The starting design is a 72-residue minibinder that lays two helices against a DUF1364 domain-containing protein from Comamonas serinivorans. All structures and binding effects here are computed estimates, and confirming them would take experiments.

Target sequence: MGVMFTQLLKEEAHRNRALLDMARERPCLMRVKGVCRNGMQTTVAAHSNQAKHGKGAMRKANDEWSVWACYPCHVWLDQGMASREAKRKAFDEAHARQVRAWEKVAADPSEKAQSREAARWALGQLARPH

Starting binder sequence: QNDDESYQEVMDRLHQEYKKEYKELVKNNPGGLSEEEIFPRFVKLAEKEPIKAIKPWDKRKRKRKKKKKKKQ

Predicted starting complex, target first:
Amino acid sequence: MGVMFTQLLKEEAHRNRALLDMARERPCLMRVKGVCRNGMQTTVAAHSNQAKHGKGAMRKANDEWSVWACYPCHVWLDQGMASREAKRKAFDEAHARQVRAWEKVAADPSEKAQSREAARWALGQLARPH
Amino acid sequence: QNDDESYQEVMDRLHQEYKKEYKELVKNNPGGLSEEEIFPRFVKLAEKEPIKAIKPWDKRKRKRKKKKKKKQ
Repeated sequence: MGVMFTQLLKEEAHRNRALLDMARERPCLMRVKGVCRNGMQTTVAAHSNQAKHGKGAMRKANDEWSVWACYPCHVWLDQGMASREAKRKAFDEAHARQVRAWEKVAADPSEKAQSREAARWALGQLARPH
Repeated sequence: QNDDESYQEVMDRLHQEYKKEYKELVKNNPGGLSEEEIFPRFVKLAEKEPIKAIKPWDKRKRKRKKKKKKKQ
């Protein structure tokens, strides 16, 4: 009971459906050169492939380690032929842009309350040591 | 009606389907093309399908919002 219950609570603490859905109709922040179509119609939250961000064999990275990516950029990150190092660099640069975008959402009174709360949640997760 | 699926869940499901198709295209490689030549062609072909898949979901969500506003 204790170990399984604790593991479920940890998983829930890193998941935020509203955060991921916020990506809909947002600009692509992944911006892979030669790949990005800048289409907002397909933008989705693309998770990091890095284990330090919570990625495991049967587990996506924590939701705060995601970036708004158009479909071509998302496919590139997952299936593209670039090295793991090139993908890590591109993701980390894009995630810095994503953090700034969440900051703007959190501070923007014209955004839905649900979106502002989700952005604050993501920023809060990133401020913690784990 | 699949009202339980969120936007992200629909897009994730579609991504897994196209992931399999890409792997098969690379494996079979009917034209002897490099992966650098195959990847842009695959992405271009697959780009439209996510838009088609979300249309029914999007229409349903918009109708629900319209109904909610009328009741106020």

Near the start of the binder's first helix, Tyr7 and Gln8 hydrogen bond to the target's backbone, while Glu9 and Asp12 form salt bridges with target Arg17 and Lys60. Farther along, binder His15 meets the target helix bearing Tyr71, Val75 and Asp78. The binder's second helix also rests on that helix, through Phe39, Val43, Ala46 and Pro50, and extends to target Arg24. This design is the first lead, and each edit is made on the current lead.

Problem: Binder Ile51, in the second helix, packs against target Gln41 and Thr42. Is isoleucine 51 to leucine a predicted improvement or a regression?

Solution: Neither; it performs on par and is set aside. Leucine touches the same residues, so moving the side chain's branch point seems to matter little.

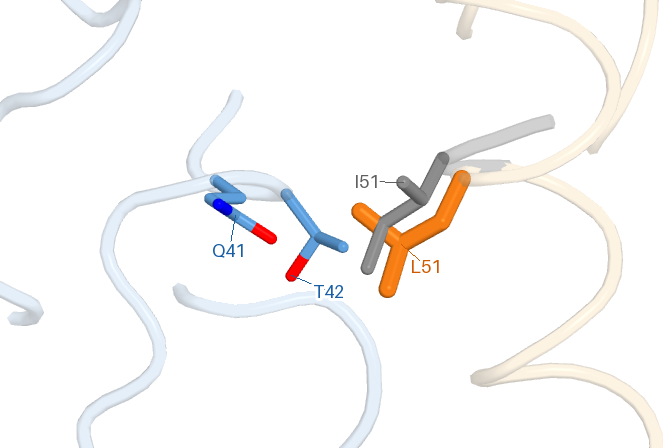
Isoleucine 51 to leucine beside target Gln41 and Thr42, with the old side chain gray, the new one orange and target residues blue. Here and below, any dashes link polar atoms that lie close in one sampled model; the text follows the consensus of the predictions, so the two can differ.

Problem: Binder Asp4, in the opening loop, grazes target Arg17, Glu9 pairs with that arginine, and Glu35 rests on target Met81. Do aspartate 4 to glutamate, glutamate 9 to tryptophan and glutamate 35 to asparagine together raise predicted binding?

Solution: They don't; they lower it. The design cannot be placed reliably on the target, so its contacts are unknown. Trading a salt bridge for bulky tryptophan may hurt, but no edit can be singled out.

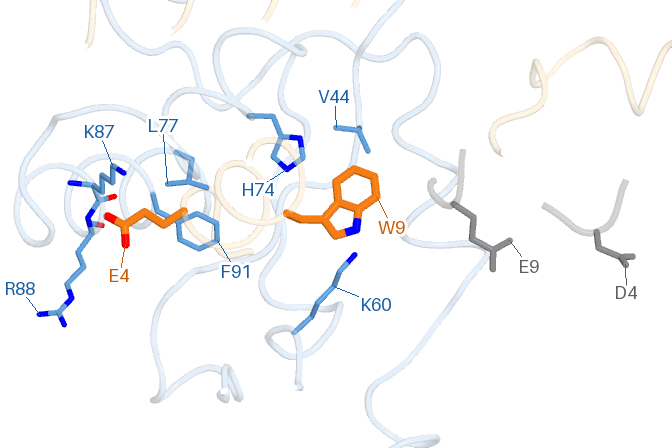
Glutamate 9 to tryptophan and aspartate 4 to glutamate, overlaid on the earlier design's pose, with target residues including Val44, Lys60 and His74.

Problem: Binder Pro50, within the second helix, lies against target Tyr71. Is proline 50 to isoleucine worth making?

Solution: Probably, yes. A large gain in binding is predicted, and this design becomes the current lead. Ile50 still packs on Tyr71, and binder Val43 now joins it. Isoleucine likely offers the ring more nonpolar surface, and it restores the backbone NH that proline lacks, which may steady the helix.

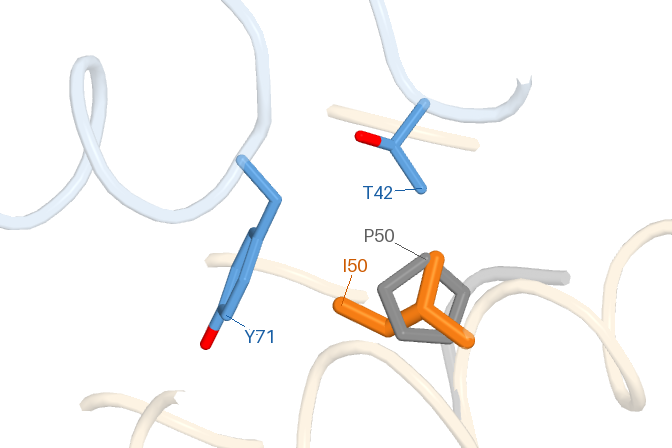
Proline 50 to isoleucine, with target Thr42 and Tyr71.

Problem: Binder Tyr18, in the first helix, now only brushes target Tyr71. Is tyrosine 18 to leucine predicted to strengthen or weaken binding?

Solution: Neither; predicted binding stays about the same, and Tyr18 remains. Leu18 and binder His15 settle against Tyr71 while Val43 leaves it, so the changes may cancel.

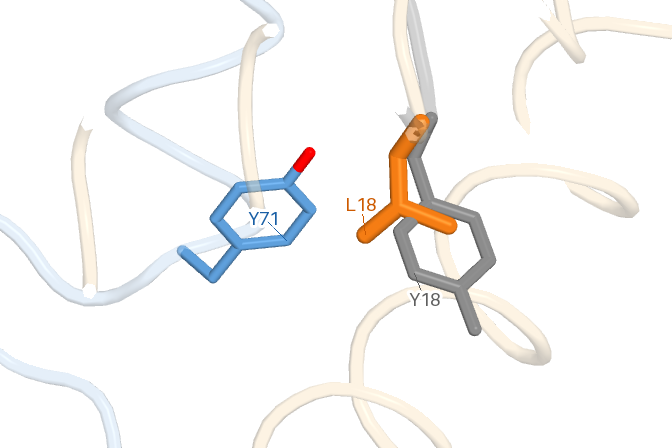
Tyrosine 18 to leucine, with target Tyr71.

Problem: Binder Tyr7 packs against target Arg24, Thr43 and Val44 and hydrogen bonds to the Thr43 backbone. Would skipping tyrosine 7 to serine mean missing a better binder?

Solution: No, predicted binding declines. Ser7 keeps only the Arg24 contact, and neighboring binder Gln8 loses its backbone hydrogen bond to target Asp21. Serine has a hydroxyl but is probably too short to fill the ring's place.

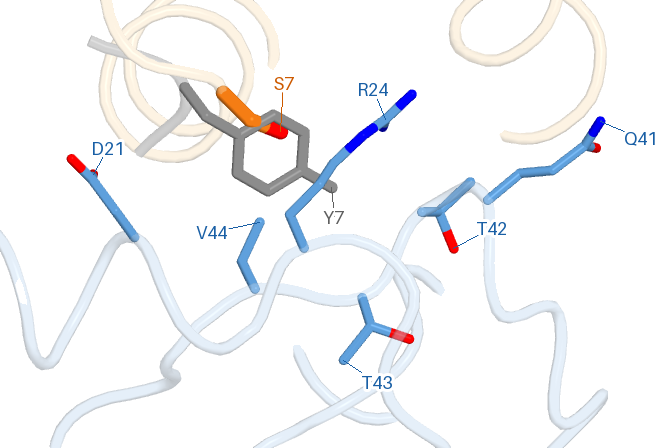
Tyrosine 7 to serine, with target residues including Asp21, Arg24, Thr43 and Val44.

Problem: Binder Leu45, in the second helix, has no lasting contact with the target. Does leucine 45 to isoleucine make the binder stick better?

Solution: No, predicted binding stays roughly where it was. Isoleucine also stays clear of the target, as might be expected of so similar a residue.

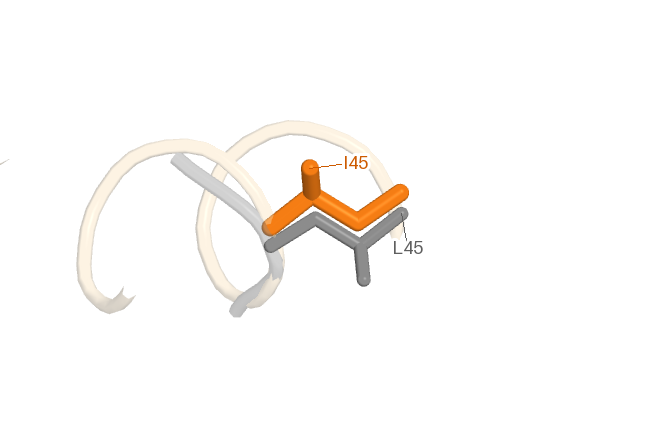
Leucine 45 to isoleucine, with no target residue near enough to show.

Problem: Binder Ile51 still lies on target Gln41 and Thr42. Is isoleucine 51 to valine an improvement or a regression over the current lead?

Solution: Neither; it is predicted to perform on par. The shorter valine keeps Gln41 and loses Thr42, suggesting that the latter contact contributes little.

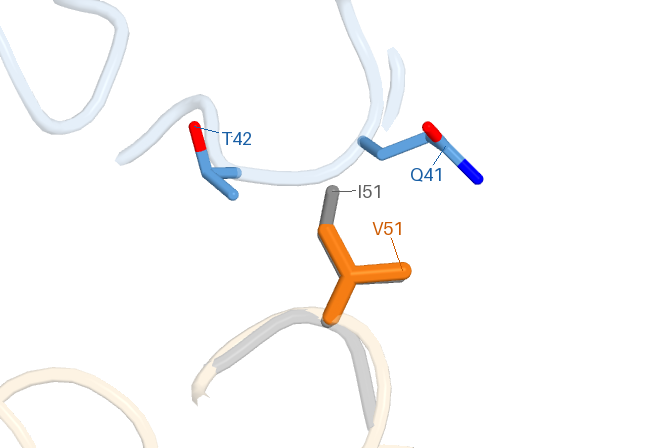
Isoleucine 51 to valine, with target Gln41 and Thr42.

Problem: Binder Glu35, early in the second helix, leans on target Met81. Does glutamate 35 to isoleucine raise predicted binding?

Solution: It doesn't; binding is flat. Ile35 keeps the contact, while binder Glu36 loses its own with Met81. A nonpolar partner should suit methionine, yet brings no evident benefit here.

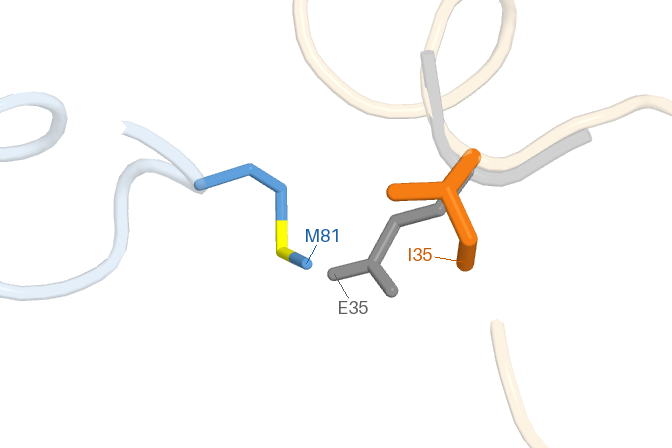
Glutamate 35 to isoleucine, with target Met81.

Problem: Binder Ala46, a helical turn before Ile50, packs against target Tyr71. Is alanine 46 to tryptophan worth making?

Solution: Probably not; binding is predicted to fall. Trp46 both packs on Tyr71 and hydrogen bonds to it, but binder Val43 loses touch with that ring. The bulky indole may crowd a space that fits a methyl group, so a new hydrogen bond need not mean a better fit.

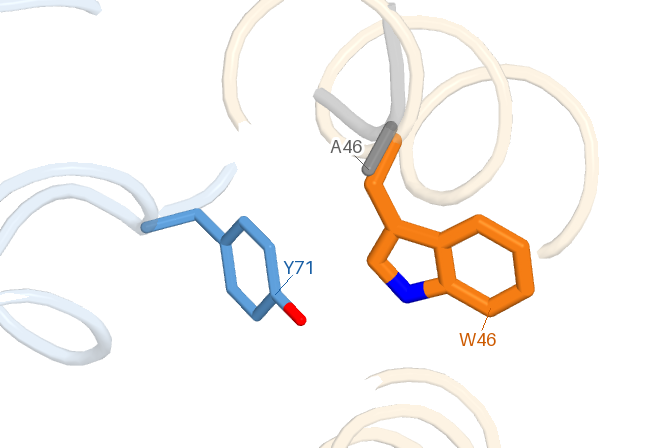
Alanine 46 to tryptophan, with target Tyr71.

Problem: Binder Tyr22 and Phe42 lightly touch target Gln79 and Tyr71, respectively, and binder Asp58 forms a salt bridge with target Arg24. Are tyrosine 22 to phenylalanine, phenylalanine 42 to tyrosine and aspartate 58 to alanine predicted to strengthen or weaken binding?

Solution: Neither; predicted binding is about the same, and the edits are left behind. Both rings remain marginal, with Tyr42 also skimming target Val75 and Gln79. The salt bridge disappears, so it may be dispensable, unless the other edits mask its loss.

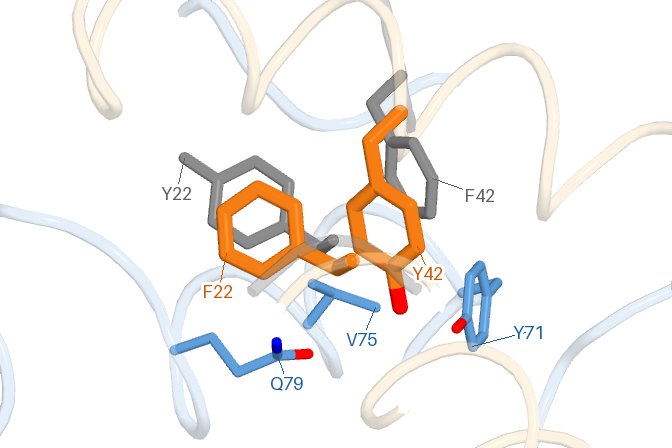
Phenylalanine 42 to tyrosine and tyrosine 22 to phenylalanine, with target Tyr71, Val75 and Gln79.

Problem: Binder Lys19, in the first helix, forms a salt bridge with target Asp78 and rests on Gln79. Would passing over lysine 19 to isoleucine mean missing a better binder?

Solution: No, it is predicted to bind about the same. Ile19 keeps the Gln79 contact without the charge pair. Salt bridges exposed to water often contribute little, which may apply here.

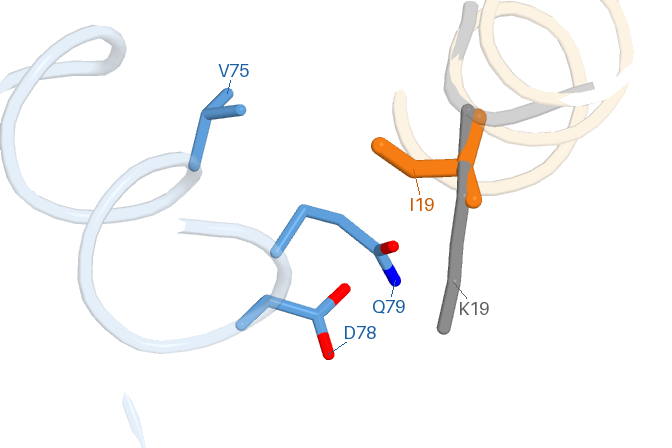
Lysine 19 to isoleucine, with target Val75, Asp78 and Gln79.

Problem: Binder His15 packs on target His74, Val75 and Asp78, hydrogen bonding to the last. Binder Pro40 makes no steady contact, and binder Val43 touches target Tyr71, Pro72 and Val75. Do histidine 15 to tyrosine, proline 40 to leucine and valine 43 to threonine make the binder stick better?

Solution: Yes, predicted binding improves, and all three edits enter the current lead. Tyr15 retains histidine's contacts and adds Tyr71, Thr43 keeps valine's partners, and Leu40 grazes target Gly34. Binder Phe39 also gains target Val35. A larger ring at 15 and the removal of a helix proline are both plausible reasons, but their effects cannot be separated.

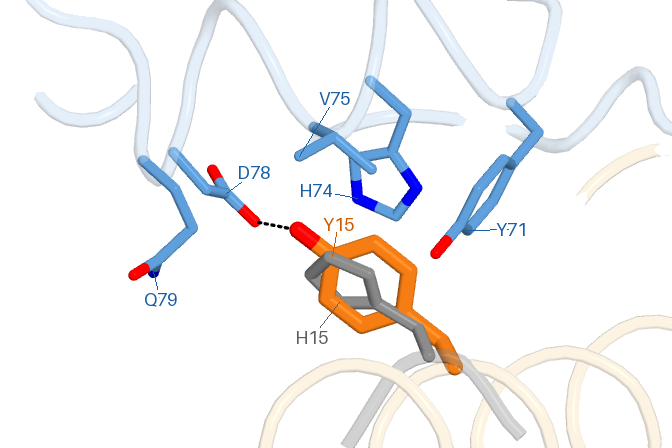
Histidine 15 to tyrosine, with target Tyr71, His74, Val75, Asp78 and Gln79.

Problem: Binder Tyr7 now packs on target Asp21 and Arg24, still hydrogen bonding to the target's Thr43 backbone. Binder Tyr18 brushes target Tyr71, and binder Arg62 sits near the similarly charged Arg24. Do tyrosine 7 to leucine, tyrosine 18 to phenylalanine and arginine 62 to glutamine amount to an improvement or a regression?

Solution: A large predicted regression. Leu7 holds only Arg24, and binder Gln8 again loses its bond to Asp21. Phe18 stays peripheral, and Gln62 leaves the target. The resemblance to the serine design points to losing Tyr7, though the other edits could contribute.

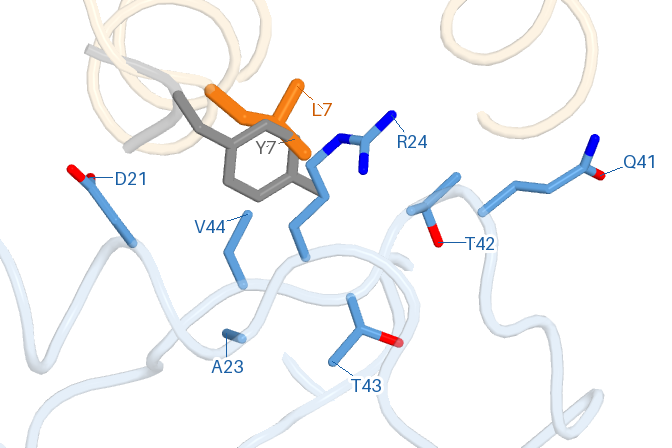
Tyrosine 7 to leucine, with target residues including Asp21, Arg24 and Thr43.

Problem: Binder Lys44, in the second helix, lies against target Arg37, bringing positive charges together. Does lysine 44 to glutamate raise predicted binding?

Solution: It doesn't; binding is flat. Glu44 packs on Arg37 without forming a salt bridge, and binder Glu47 gains a hydrogen bond to target Thr42. The apparent repulsion probably costs little.

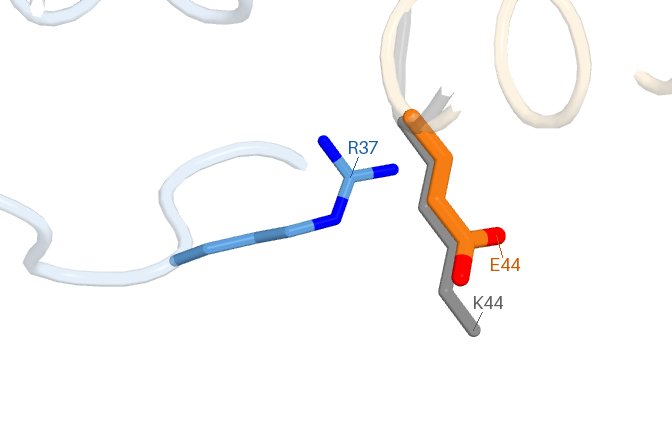
Lysine 44 to glutamate, with target Arg37.

Problem: Binder Glu35 continues to rest on target Met81. Is glutamate 35 to aspartate worth making?

Solution: Not for binding; no change is expected. Aspartate still reaches Met81, so this spot seems to tolerate a shorter side chain as well as a nonpolar one.

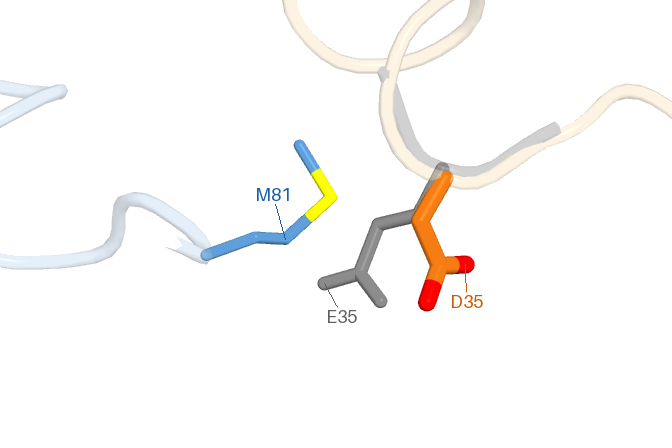
Glutamate 35 to aspartate, with target Met81.

Problem: Binder Lys23 grazes target Gln79, while binder Lys44 and Arg62 sit near target Arg37 and Arg24, respectively. Are lysine 23 to glutamine, lysine 44 to glutamate and arginine 62 to lysine predicted to strengthen or weaken binding?

Solution: Neither; predicted binding holds about level, and the current lead stands. Gln23 hydrogen bonds to Gln79, Glu44 packs on Arg37, and Lys62 only skims Arg24. These polar contacts seem to carry little weight.

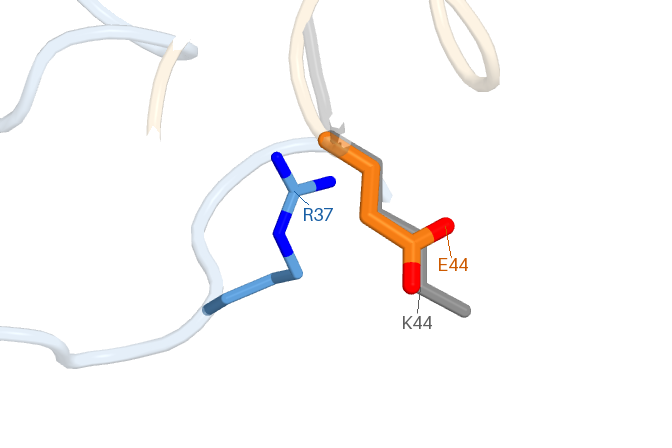
Lysine 44 to glutamate within this combined design, with target Arg37.

Problem: Binder Tyr7 sits by target Asp21, Arg24 and Thr43, and binder Tyr15 spans target Tyr71, His74, Val75 and Asp78. Binder Glu47 pairs with target Arg37 and touches Tyr71 and Pro72. Would skipping a design with tyrosine 7 to arginine, tyrosine 15 to isoleucine and glutamate 47 to asparagine mean missing a better binder?

Solution: No, predicted binding declines. Arg7 hydrogen bonds to the backbone of target Gln41 and Thr43 but puts positive charge beside Arg24. Ile15 keeps only Tyr71, and Asn47 trades the salt bridge for a hydrogen bond to target Thr42. Any of these could be responsible.

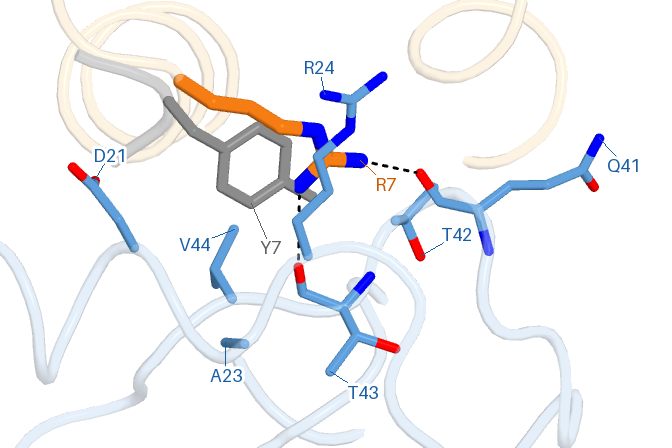
Tyrosine 7 to arginine, with target residues including Arg24, Gln41 and Thr43.

Problem: Binder Phe39, in the second helix, packs against target Val35, Val75 and Trp76. Does phenylalanine 39 to asparagine make the binder stick better?

Solution: No, it makes predicted binding worse. Asn39 only just reaches Val75, and binder Thr43 loses its contact with that valine. A small polar amide is probably a poor cover for this hydrophobic patch.

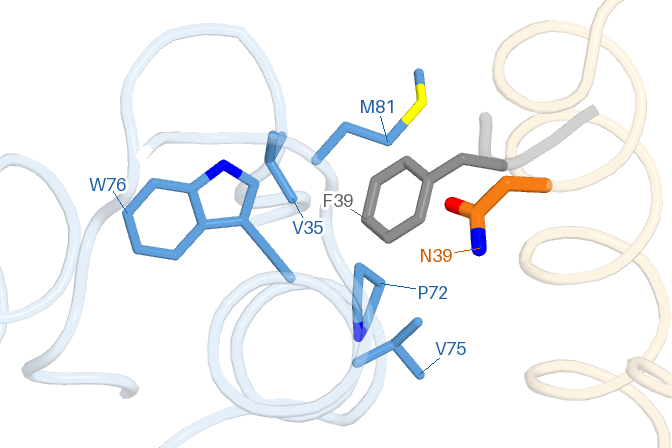
Phenylalanine 39 to asparagine, with target Val35, Pro72, Val75, Trp76 and Met81.

The best design overall carries proline 50 to isoleucine, histidine 15 to tyrosine, proline 40 to leucine and valine 43 to threonine. It is predicted to bind far better than the starting design, with a confidently modelled interface.

Final binder sequence: QNDDESYQEVMDRLYQEYKKEYKELVKNNPGGLSEEEIFLRFTKLAEKEIIKAIKPWDKRKRKRKKKKKKKQ

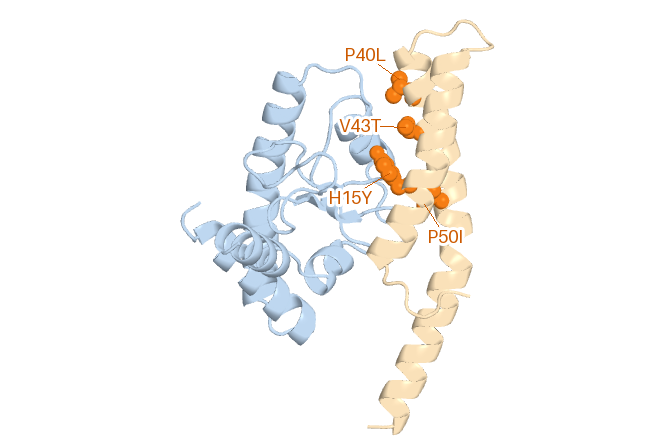
The final complex, with the target pale blue, the binder pale orange and side chains that differ from the start as orange spheres.

For this target, the predictions favor close packing along the helix bearing Tyr71, Val75 and Trp76. On the binder, that means nonpolar isoleucine at 50, a small residue at 46 and a large hydrophobic ring at 39. Tyr15, Leu40 and Thr43 are favored as a group. At the other end of the site, they favor tyrosine at binder position 7, whose ring packs on target Arg24 while it hydrogen bonds to the target's backbone. Binder Ser6, Gln8, Met11, Asp12 and Trp57 also make contacts, but their importance is untested.

Binder positions 18, 19, 35, 44, 45 and 51 tolerate the single edits tried, and easing like-charge contacts brings no predicted gain. The predictions argue against replacing Tyr7, putting a bulky residue at 46, making 39 small and polar, or returning proline to 50.